Biochemist: The target is a DUF6941 family protein from Pseudomonas: MARQLFTLYCDDIRTELGGKVSYMGCYAGVMYVPQFPATLPKLCMFLKATSPSTQPFGRVTVRVLYNDKVIGEQEIDPMSEPEPAPDDSRKRLHTIRVHFIFSPAMLPEPGLIKVRFIDEKGKEMKGTSLRIEQGDPGQFPPDTL
The starting minibinder is: MKKIIVKRPNQEATIELYDISEEDYKKAHKGILESTIKDFKEEYPGASDEAKKAYAAEIAALESILNN

Folding the sequences together gives this model.
């Protein structure tokens, strides 16, 4: 199985009792703001990257772009020597989960927020994008999660 | 599981590192996988030739998880 990246954009991330996580105000590909420039008190991103345990992640970089400008970047080094899983009948995934929070988030103009995950070999993996458009914030509630 | 918190002005990253079976991942994430595939397919037409090869590979991998 190949490496994968899943992403989600939302207004807030909360840790619940029992270690559960709630993703509040999730976006289904587009965010409407009434005017530009806009400032949000918070914008959150959930990323989950997976790799076969036989090919664990090395040093990786997460980038967040707005109209092709890098607005956030985080290098992650999972371990210099990750523990290898025994090879048997089980297929397992080494997983990196990232909650990336902008507080505040500056939205200077309409555009596209993108998330990229660059693996240790320099291969770029694309997450889902978020379009930022002028419009009524209540017009298109999320329904695709 | 290892958890790392990196705080910066106006930005915070919480990073968790863990291991999971493919079967548990599929059971937990079916709807999310379908949404991710849709998003990749929407970006595919505007992508560079190199990016199109990567998107096709990612779509195929995700669809394989969904259909297995």
């Amino acid at each position: 199985m190949a490496r994968q990246l899943f992403t989600l954009y939302c207004d807030d991330i909360r840790t619940e009792l029992g270690g559960k996580v709630s993703y509040m105000g999730c976006y289904a590909g587009v965010m409407y703001v009434p005017q530009f420039p806009a400032t949000l008190p918070k914008l959150c991103m959930f990323l989950k990257a997976t790799s076969p345990s036989t090919q664990p992640f090395g040093r990786v970089t997460v980038r967040v772009l707005y109209n092709d400008k890098v607005i956030g970047e985080q290098e992650i080094d999972p371990m210099s020597e990750p523990e290898p899983a025994p090879d048997d009948s089980r297929k397992r995934l080494h997983t990196i989960r990232v909650h990336f929070i902008f507080s505040p988030a500056m939205l200077p103009e309409p555009g596209l927020i993108k998330v990229r995950f660059i693996d240790e070999k320099g291969k770029e993996m694309k997450g889902t994008s978020l379009r930022i458009e002028q419009g009524d914030p209540g017009q298109f509630p999320p329904d695709t999660l | 599981m290892k958890k790392i918190i990196v705080k910066r002005p106006n930005q915070e990253a919480t990073i968790e590192l863990y291991d999971i079976s493919e079967e548990d991942y599929k059971k937990a994430h079916k709807g999310i996988l379908e949404s991710t595939i849709k998003d990749f397919k929407e970006e595919y037409p505007g992508a560079s030739d190199e990016a199109k090869k990567a998107y096709a590979a990612e779509i195929a991998a995700l669809e394989s998880i969904l259909n297995n």

Structural biologist: All the structures and binding effects we discuss are computed, and none is measured.

Biochemist: Tell me what V6Q/Y25I does to affinity for the target.

Structural biologist: It lowers predicted affinity, so the starting design remains the current lead. There, binder Val6 rests against target Gln74, and binder Tyr25 lies across target Lys48, Thr50 and Leu93. The mutant cannot be placed on the target reliably, so I can't describe new contacts or blame either mutation alone.

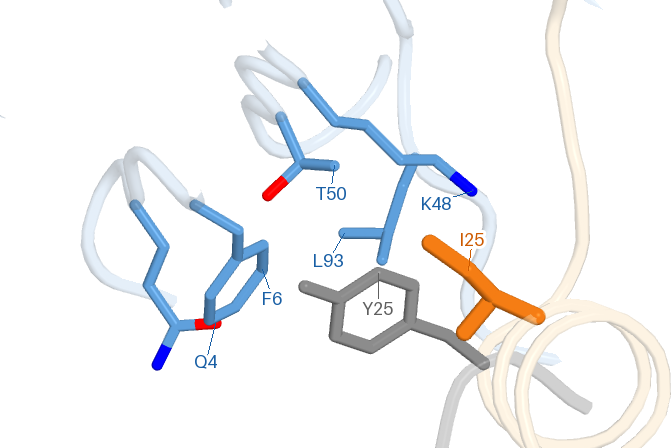
Y25I near target Lys48, Thr50 and Leu93, with the old side chain gray, the new one orange and target residues blue. Each close-up shows one of several predicted models, with close polar atoms joined by dashes; the text goes by what most predictions agree on, which may be fewer bonds.

Biochemist: Does Q11K/E22M retain less affinity than the current lead?

Structural biologist: Yes, less is predicted, again with an uncertain pose. In the lead, binder Gln11 hydrogen-bonds to the target's Ile71 backbone and touches Phe100 and Phe102, while binder Glu22 pairs backbones with target Lys91. Lysine's charge may be unwelcome beside those aromatic rings, though Met22 could also be responsible.

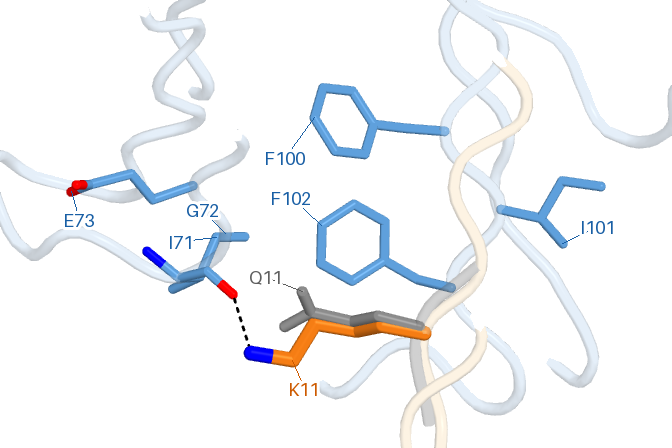
Q11K near target Ile71, Phe100 and Phe102.

Biochemist: Does binding get worse or better with L17I?

Structural biologist: Better, the prediction says, making this the current lead. On the binder's second strand, which pairs with a target strand, Ile17 keeps leucine's contacts with target Pro78 and Ile96 and adds His94. Its branching near the backbone suits strands and probably improves the fit. Elsewhere, binder Lys2 gains a hydrogen bond to the target's Asp77 backbone, while binder Ile15 loses touch with target Gln74.

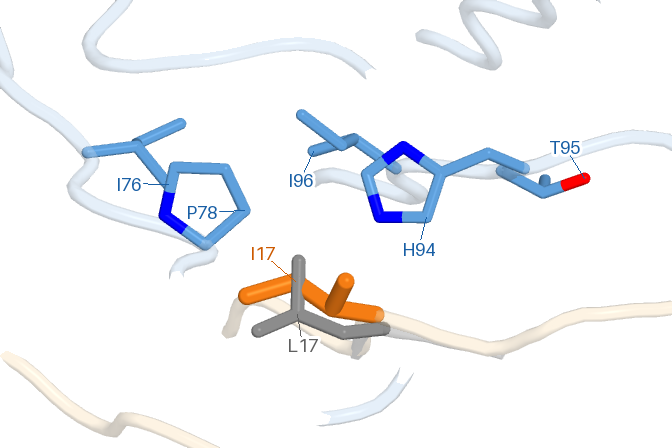
L17I near target Pro78, His94 and Ile96.

Biochemist: What does Q11F/Y25D do to affinity?

Structural biologist: It raises predicted affinity greatly, and both mutations are carried forward. Binder Phe11 sits against target Gly72, Phe100 and Phe102, a natural setting for an aromatic ring. Binder Asn10 takes over the hydrogen bond to target Ile71, letting go of Ser103 and Pro104. In the first helix, binder Asp25 still touches target Leu93 and forms a salt bridge with Lys48, where tyrosine only packed. Either mutation could drive the gain.

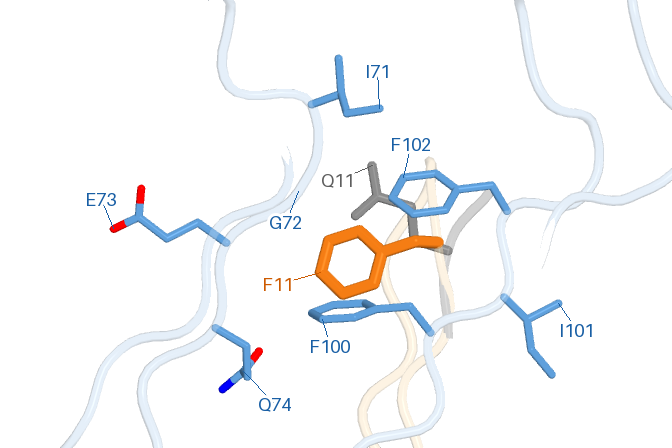
Q11F near target Gly72, Phe100 and Phe102.

Biochemist: Does S21T/T36A hold less affinity than the current lead?

Structural biologist: Yes, it holds less in the model. Binder Thr21 adds target Arg92 to serine's contact with Arg90. Binder Thr36 only grazed target Leu8 and Cys26, and Ala36 settles against Cys26. These contacts don't explain the decline.

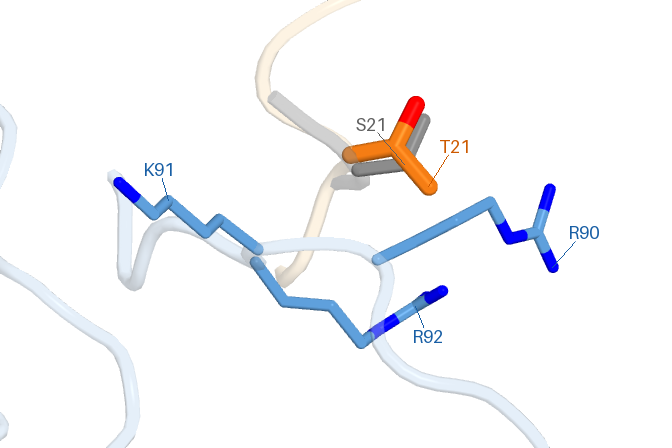
S21T near target Arg90 and Arg92.

Biochemist: Is binding worse or better with E58K?

Structural biologist: Worse, by prediction. In the binder's second helix, Glu58 rests on target Ala28, whereas Lys58 only skims Gly25, Tyr27 and Ala28. I infer that a long, positive side chain suits this target loop poorly.

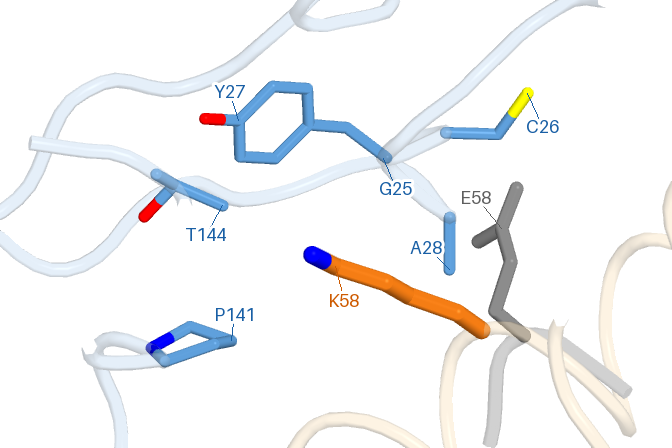
E58K near target Gly25, Tyr27 and Ala28, with the old binder overlaid on the new pose.

Biochemist: Tell me how T14I/D25Y/F40L/I65E affects affinity.

Structural biologist: It leaves predicted affinity about unchanged, so the lead stands. Binder Ile14 keeps the backbone pairing with target His99. Binder Tyr25 swaps the salt bridge for packing on target Lys48, Thr50 and Leu93. Binder Leu40 holds target Cys26 and Ala28 but loses Tyr27, and binder Glu65 gives up a faint contact with target Phe6. New contacts elsewhere may compensate, but the salt bridge looks dispensable here.

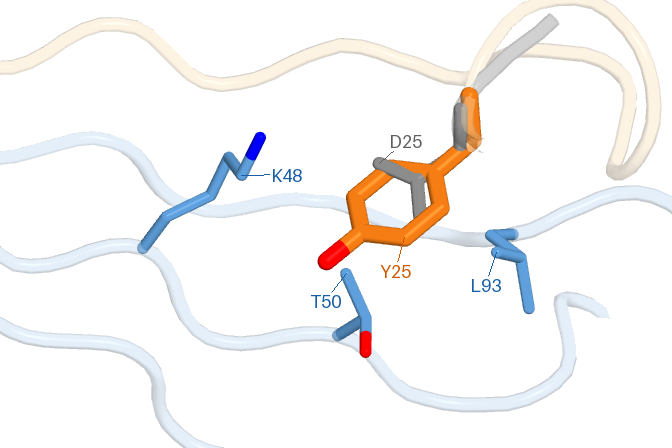
D25Y near target Lys48, Thr50 and Leu93.

Biochemist: Does K2P/E50K retain less affinity?

Structural biologist: No, about the same is expected, and neither is kept. Binder Pro2 loses lysine's hydrogen bonds to the target backbone at Asp77 and Met79, while binder Lys50 lies more fully against target Tyr32 than glutamate did. The effects may cancel, or both may be small.

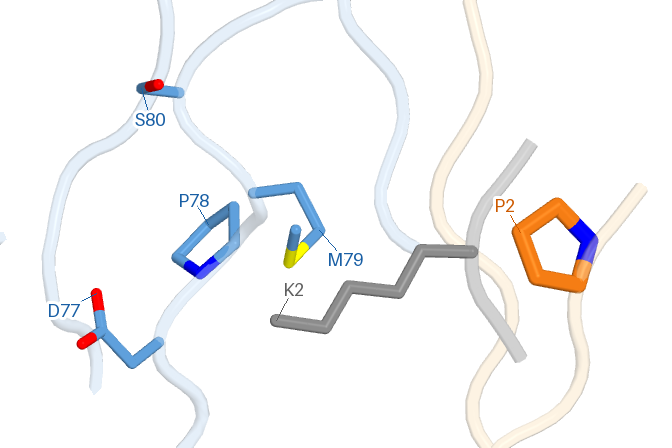
K2P near target Asp77 and Met79.

Biochemist: Does binding get worse or better with E23Q/E58G?

Structural biologist: Better, according to the model, and this becomes the current lead. Binder Gln23 hydrogen-bonds to target Arg90, which glutamate hardly reached. Binder Gly58, having no side chain, keeps only a faint contact with target Ala28. So lost packing there is probably not the whole story with Lys58, whose bulk or charge may matter. I can't divide the credit between these mutations.

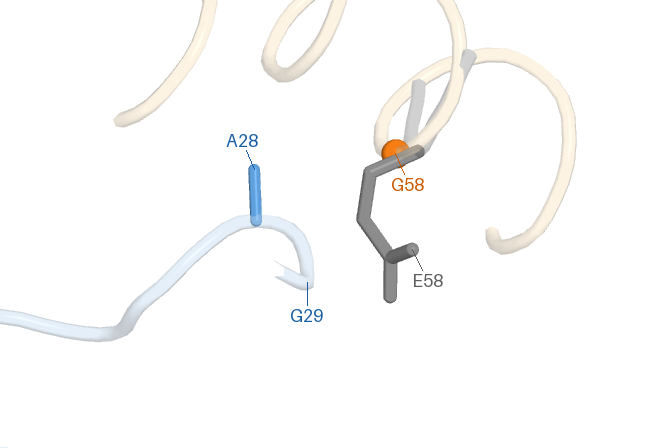
E58G near target Ala28 and Gly29.

Biochemist: What does T14I/Y18E/E43M/A51L do to affinity?

Structural biologist: It raises predicted affinity, and all four join the current lead. Binder Ile14 and Glu18 preserve backbone pairing with target His99 and Thr95, respectively. Glu18 trades tyrosine's packing on Thr95 for a salt bridge with target Arg97. Binder Met43 lies against target Gln139, which glutamate only brushed, and binder Leu51 offers target Tyr32 more nonpolar surface than alanine. Charge pairing and fuller packing are both plausible causes.

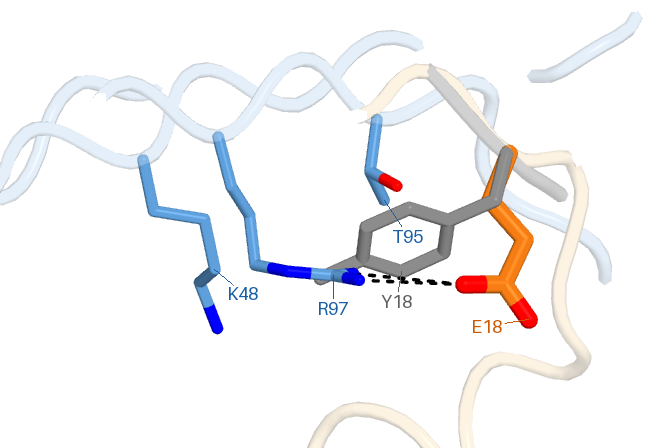
Y18E near target Thr95 and Arg97.

Biochemist: Does A54N/Y55T retain less affinity than the current lead?

Structural biologist: Yes, it is predicted to retain less. Binder Ala54 hardly meets the target, while Asn54 touches target Val30 and hydrogen-bonds to Tyr32. But binder Thr55 scarcely reaches target Ala28, which tyrosine covered. Losing the ring, or partly burying a polar amide, may cost more than the new bond returns.

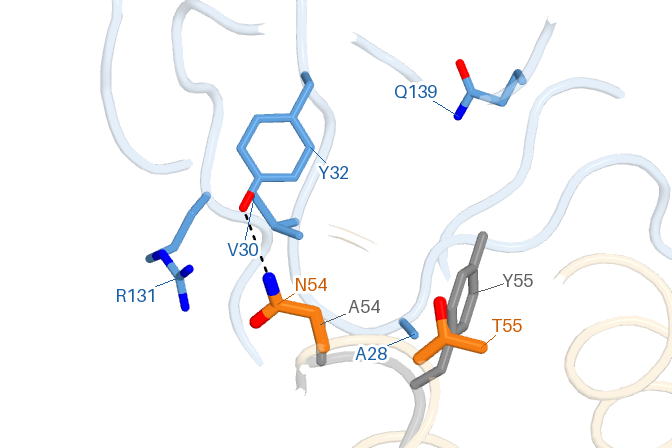
A54N/Y55T near target Ala28, Val30 and Tyr32.

Biochemist: Is binding worse or better with S21T alone?

Structural biologist: Most likely neither, as modelled, so the lead stands. Binder Ser21 brushes target Lys91 and Arg92, and Thr21 leans on Arg90 instead. This hints that T36A caused the earlier decline, although the lead has changed since then.

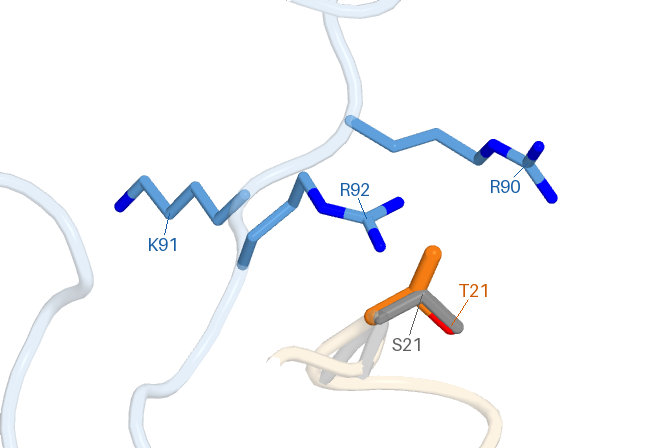
S21T near target Arg90, Lys91 and Arg92.

Biochemist: Tell me what R8E/E12Q/A13R/L51M does to affinity.

Structural biologist: Predicted affinity hardly moves, and none is adopted. Binder Glu8 loses arginine's hydrogen bond to target Gln74, but binder Arg13 supplies one while still touching target Phe100, which may compensate. Binder Gln12 keeps the backbone pairing with target Ile101 and also packs against it. Binder Met51 rests on target Tyr32 as leucine did.

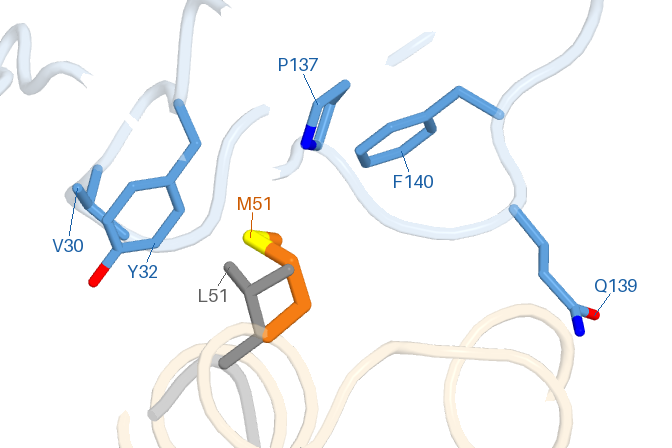
L51M near target Val30 and Tyr32.

Biochemist: Does S21T/D39S hold less affinity?

Structural biologist: No, the model gives about the same, so the lead is unchanged. Binder Thr21 again meets target Arg90, and binder Ser39 loses aspartate's slight contact with target Tyr23. Both look like peripheral positions.

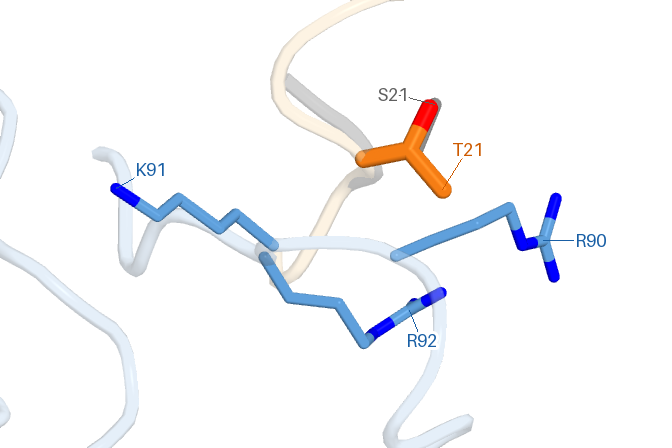
S21T beside target Arg90, Lys91 and Arg92.

Biochemist: Does binding get worse or better with D39S/F40M?

Structural biologist: Neither, by prediction, and the lead stays. Here binder Ser39 hydrogen-bonds to the target backbone at Tyr23, Gly25 and Cys26. Binder Met40 keeps target Ala28 but loses the ring's contacts with Cys26 and Tyr27. The smaller side chain may let serine approach the loop, trading packing for hydrogen bonds.

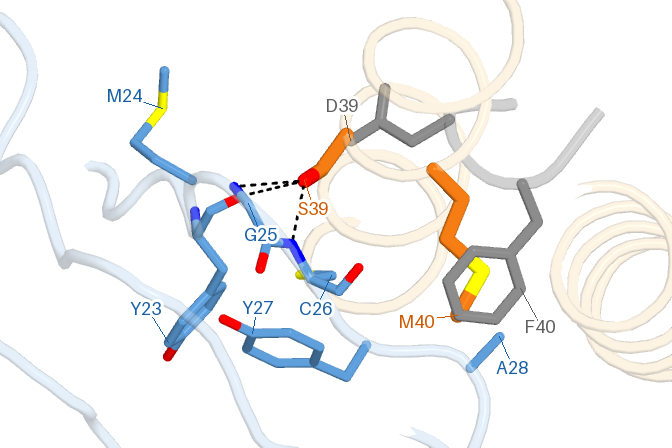
D39S/F40M near target Tyr23, Gly25, Cys26, Tyr27 and Ala28.

Biochemist: What does I20M/S48V do to affinity?

Structural biologist: It leaves computed affinity much as it was, so neither is kept. Binder Met20 retains isoleucine's backbone pairing with target Leu93 and reaches Thr95, while binder Val48 loses serine's glancing contact with target Gln139. The preserved pairing probably matters more than either difference.

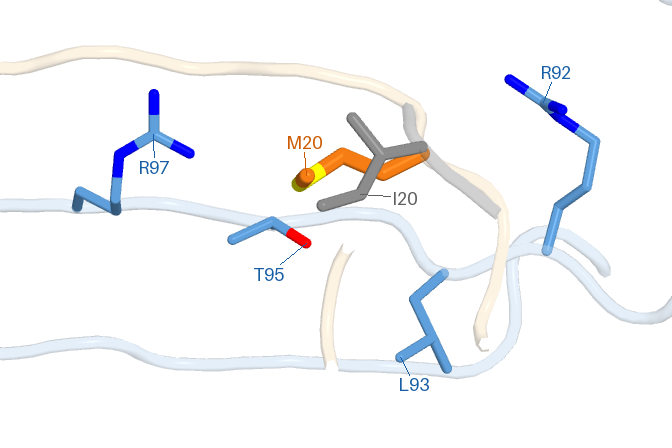
I20M near target Leu93 and Thr95.

Biochemist: Does E12A/I14V retain less affinity than the current lead?

Structural biologist: No, about the same is predicted, and the lead stands. Binder Ala12 and Val14 still pair with target Ile101 and His99. Those hydrogen bonds belong to the backbone, which would explain why shorter side chains are tolerated.

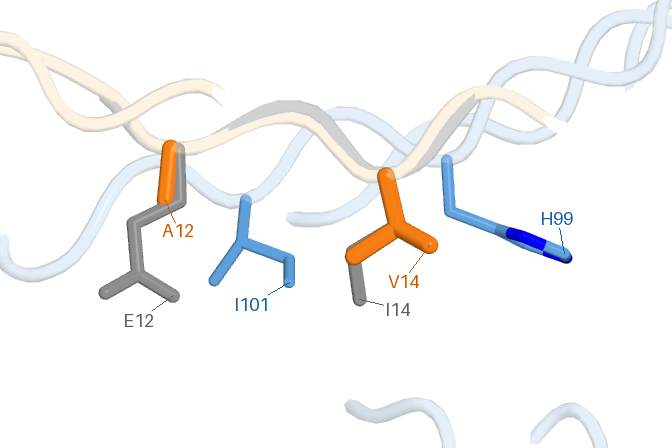
E12A/I14V near target His99 and Ile101.

Biochemist: Is binding worse or better with I4L/E18K/E22R/H29L?

Structural biologist: Most likely neither, in the model, so none is carried forward. Binder Lys18 keeps its backbone bonds to target Thr95 but replaces the Arg97 salt bridge with neighbouring positive charges. Binder Arg22 keeps target Lys91 and Leu93 and adds Met1. Binder Leu29 holds target Phe6 but loses Lys48, and binder Leu4 drops a marginal contact with target Asp77. Tolerating the charge reversal suggests that the salt bridge is worth little, unless the other mutations offset its loss.

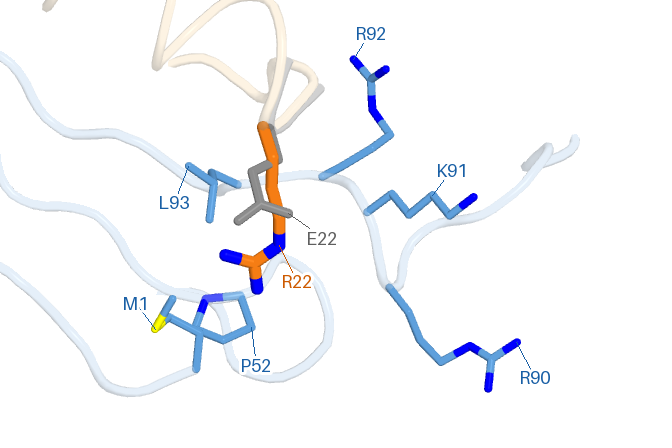
E22R near target Met1, Lys91 and Leu93.

Biochemist: Tell me what V6T/L51I does to affinity.

Structural biologist: It lowers predicted affinity. Binder Thr6 keeps valine's contact with target Gln74 and adds a hydrogen bond, and binder Ile51 extends beyond target Tyr32 to Pro137 and Gln139. The added contacts don't explain the loss. A polar group at position 6 may be unfavorable, or isoleucine may suit the helix less than leucine and methionine do.

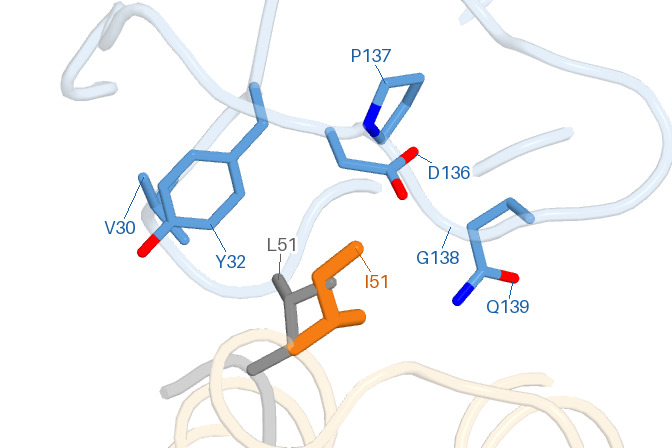
L51I near target Tyr32, Pro137 and Gln139.

Biochemist: Which design comes out best overall?

Structural biologist: The current lead, carrying Q11F/T14I/L17I/Y18E/E23Q/Y25D/E43M/A51L/E58G. It is predicted to bind far better than the start, with a confidently modelled interface.
Its sequence is: MKKIIVKRPNFEAIIEIEDISEQDDKKAHKGILESTIKDFKEMYPGASDELKKAYAAGIAALESILNN

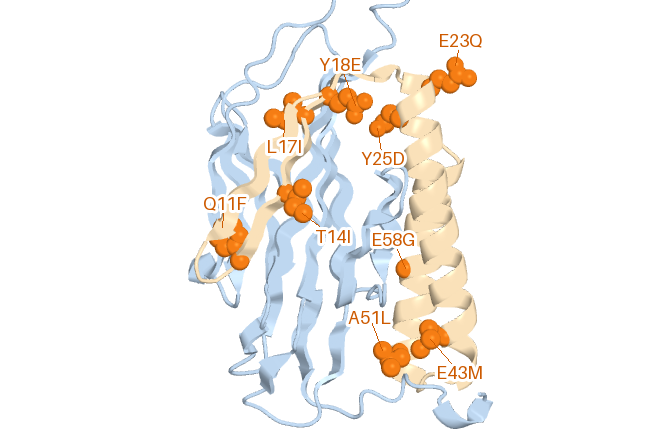
The whole final complex, with the target pale blue, the binder pale orange and side chains that differ from the start as orange spheres.

Biochemist: What does this target want from a binder?

Structural biologist: The predictions favor a binder strand, roughly positions 12 to 20, pairing backbones with the target from Ile101 to Leu93. Side chains at 12, 14, 18 and 20 can vary. The packing side favors nonpolar residues: binder Phe11 against target Phe100 and Phe102, Ile15 against Ile76 and Val98, and Ile17 against Pro78, His94 and Ile96. Only Ile17's benefit is shown in isolation.

The binder's helices add cover, with Leu33 and Leu62 on target Phe6, Phe40 and Tyr55 around target Ala28, and leucine or methionine at 51 on target Tyr32. Binder Asp25 and Glu18 complement target Lys48 and Arg97, though neither salt bridge appears essential.

The predictions argue against lysine at binder position 58. More tentatively, since these mutations come in pairs, they disfavor lysine at 11, polar replacements for Val6, and shrinking Thr36 or Tyr55. Extra contacts alone do not guarantee better predicted binding.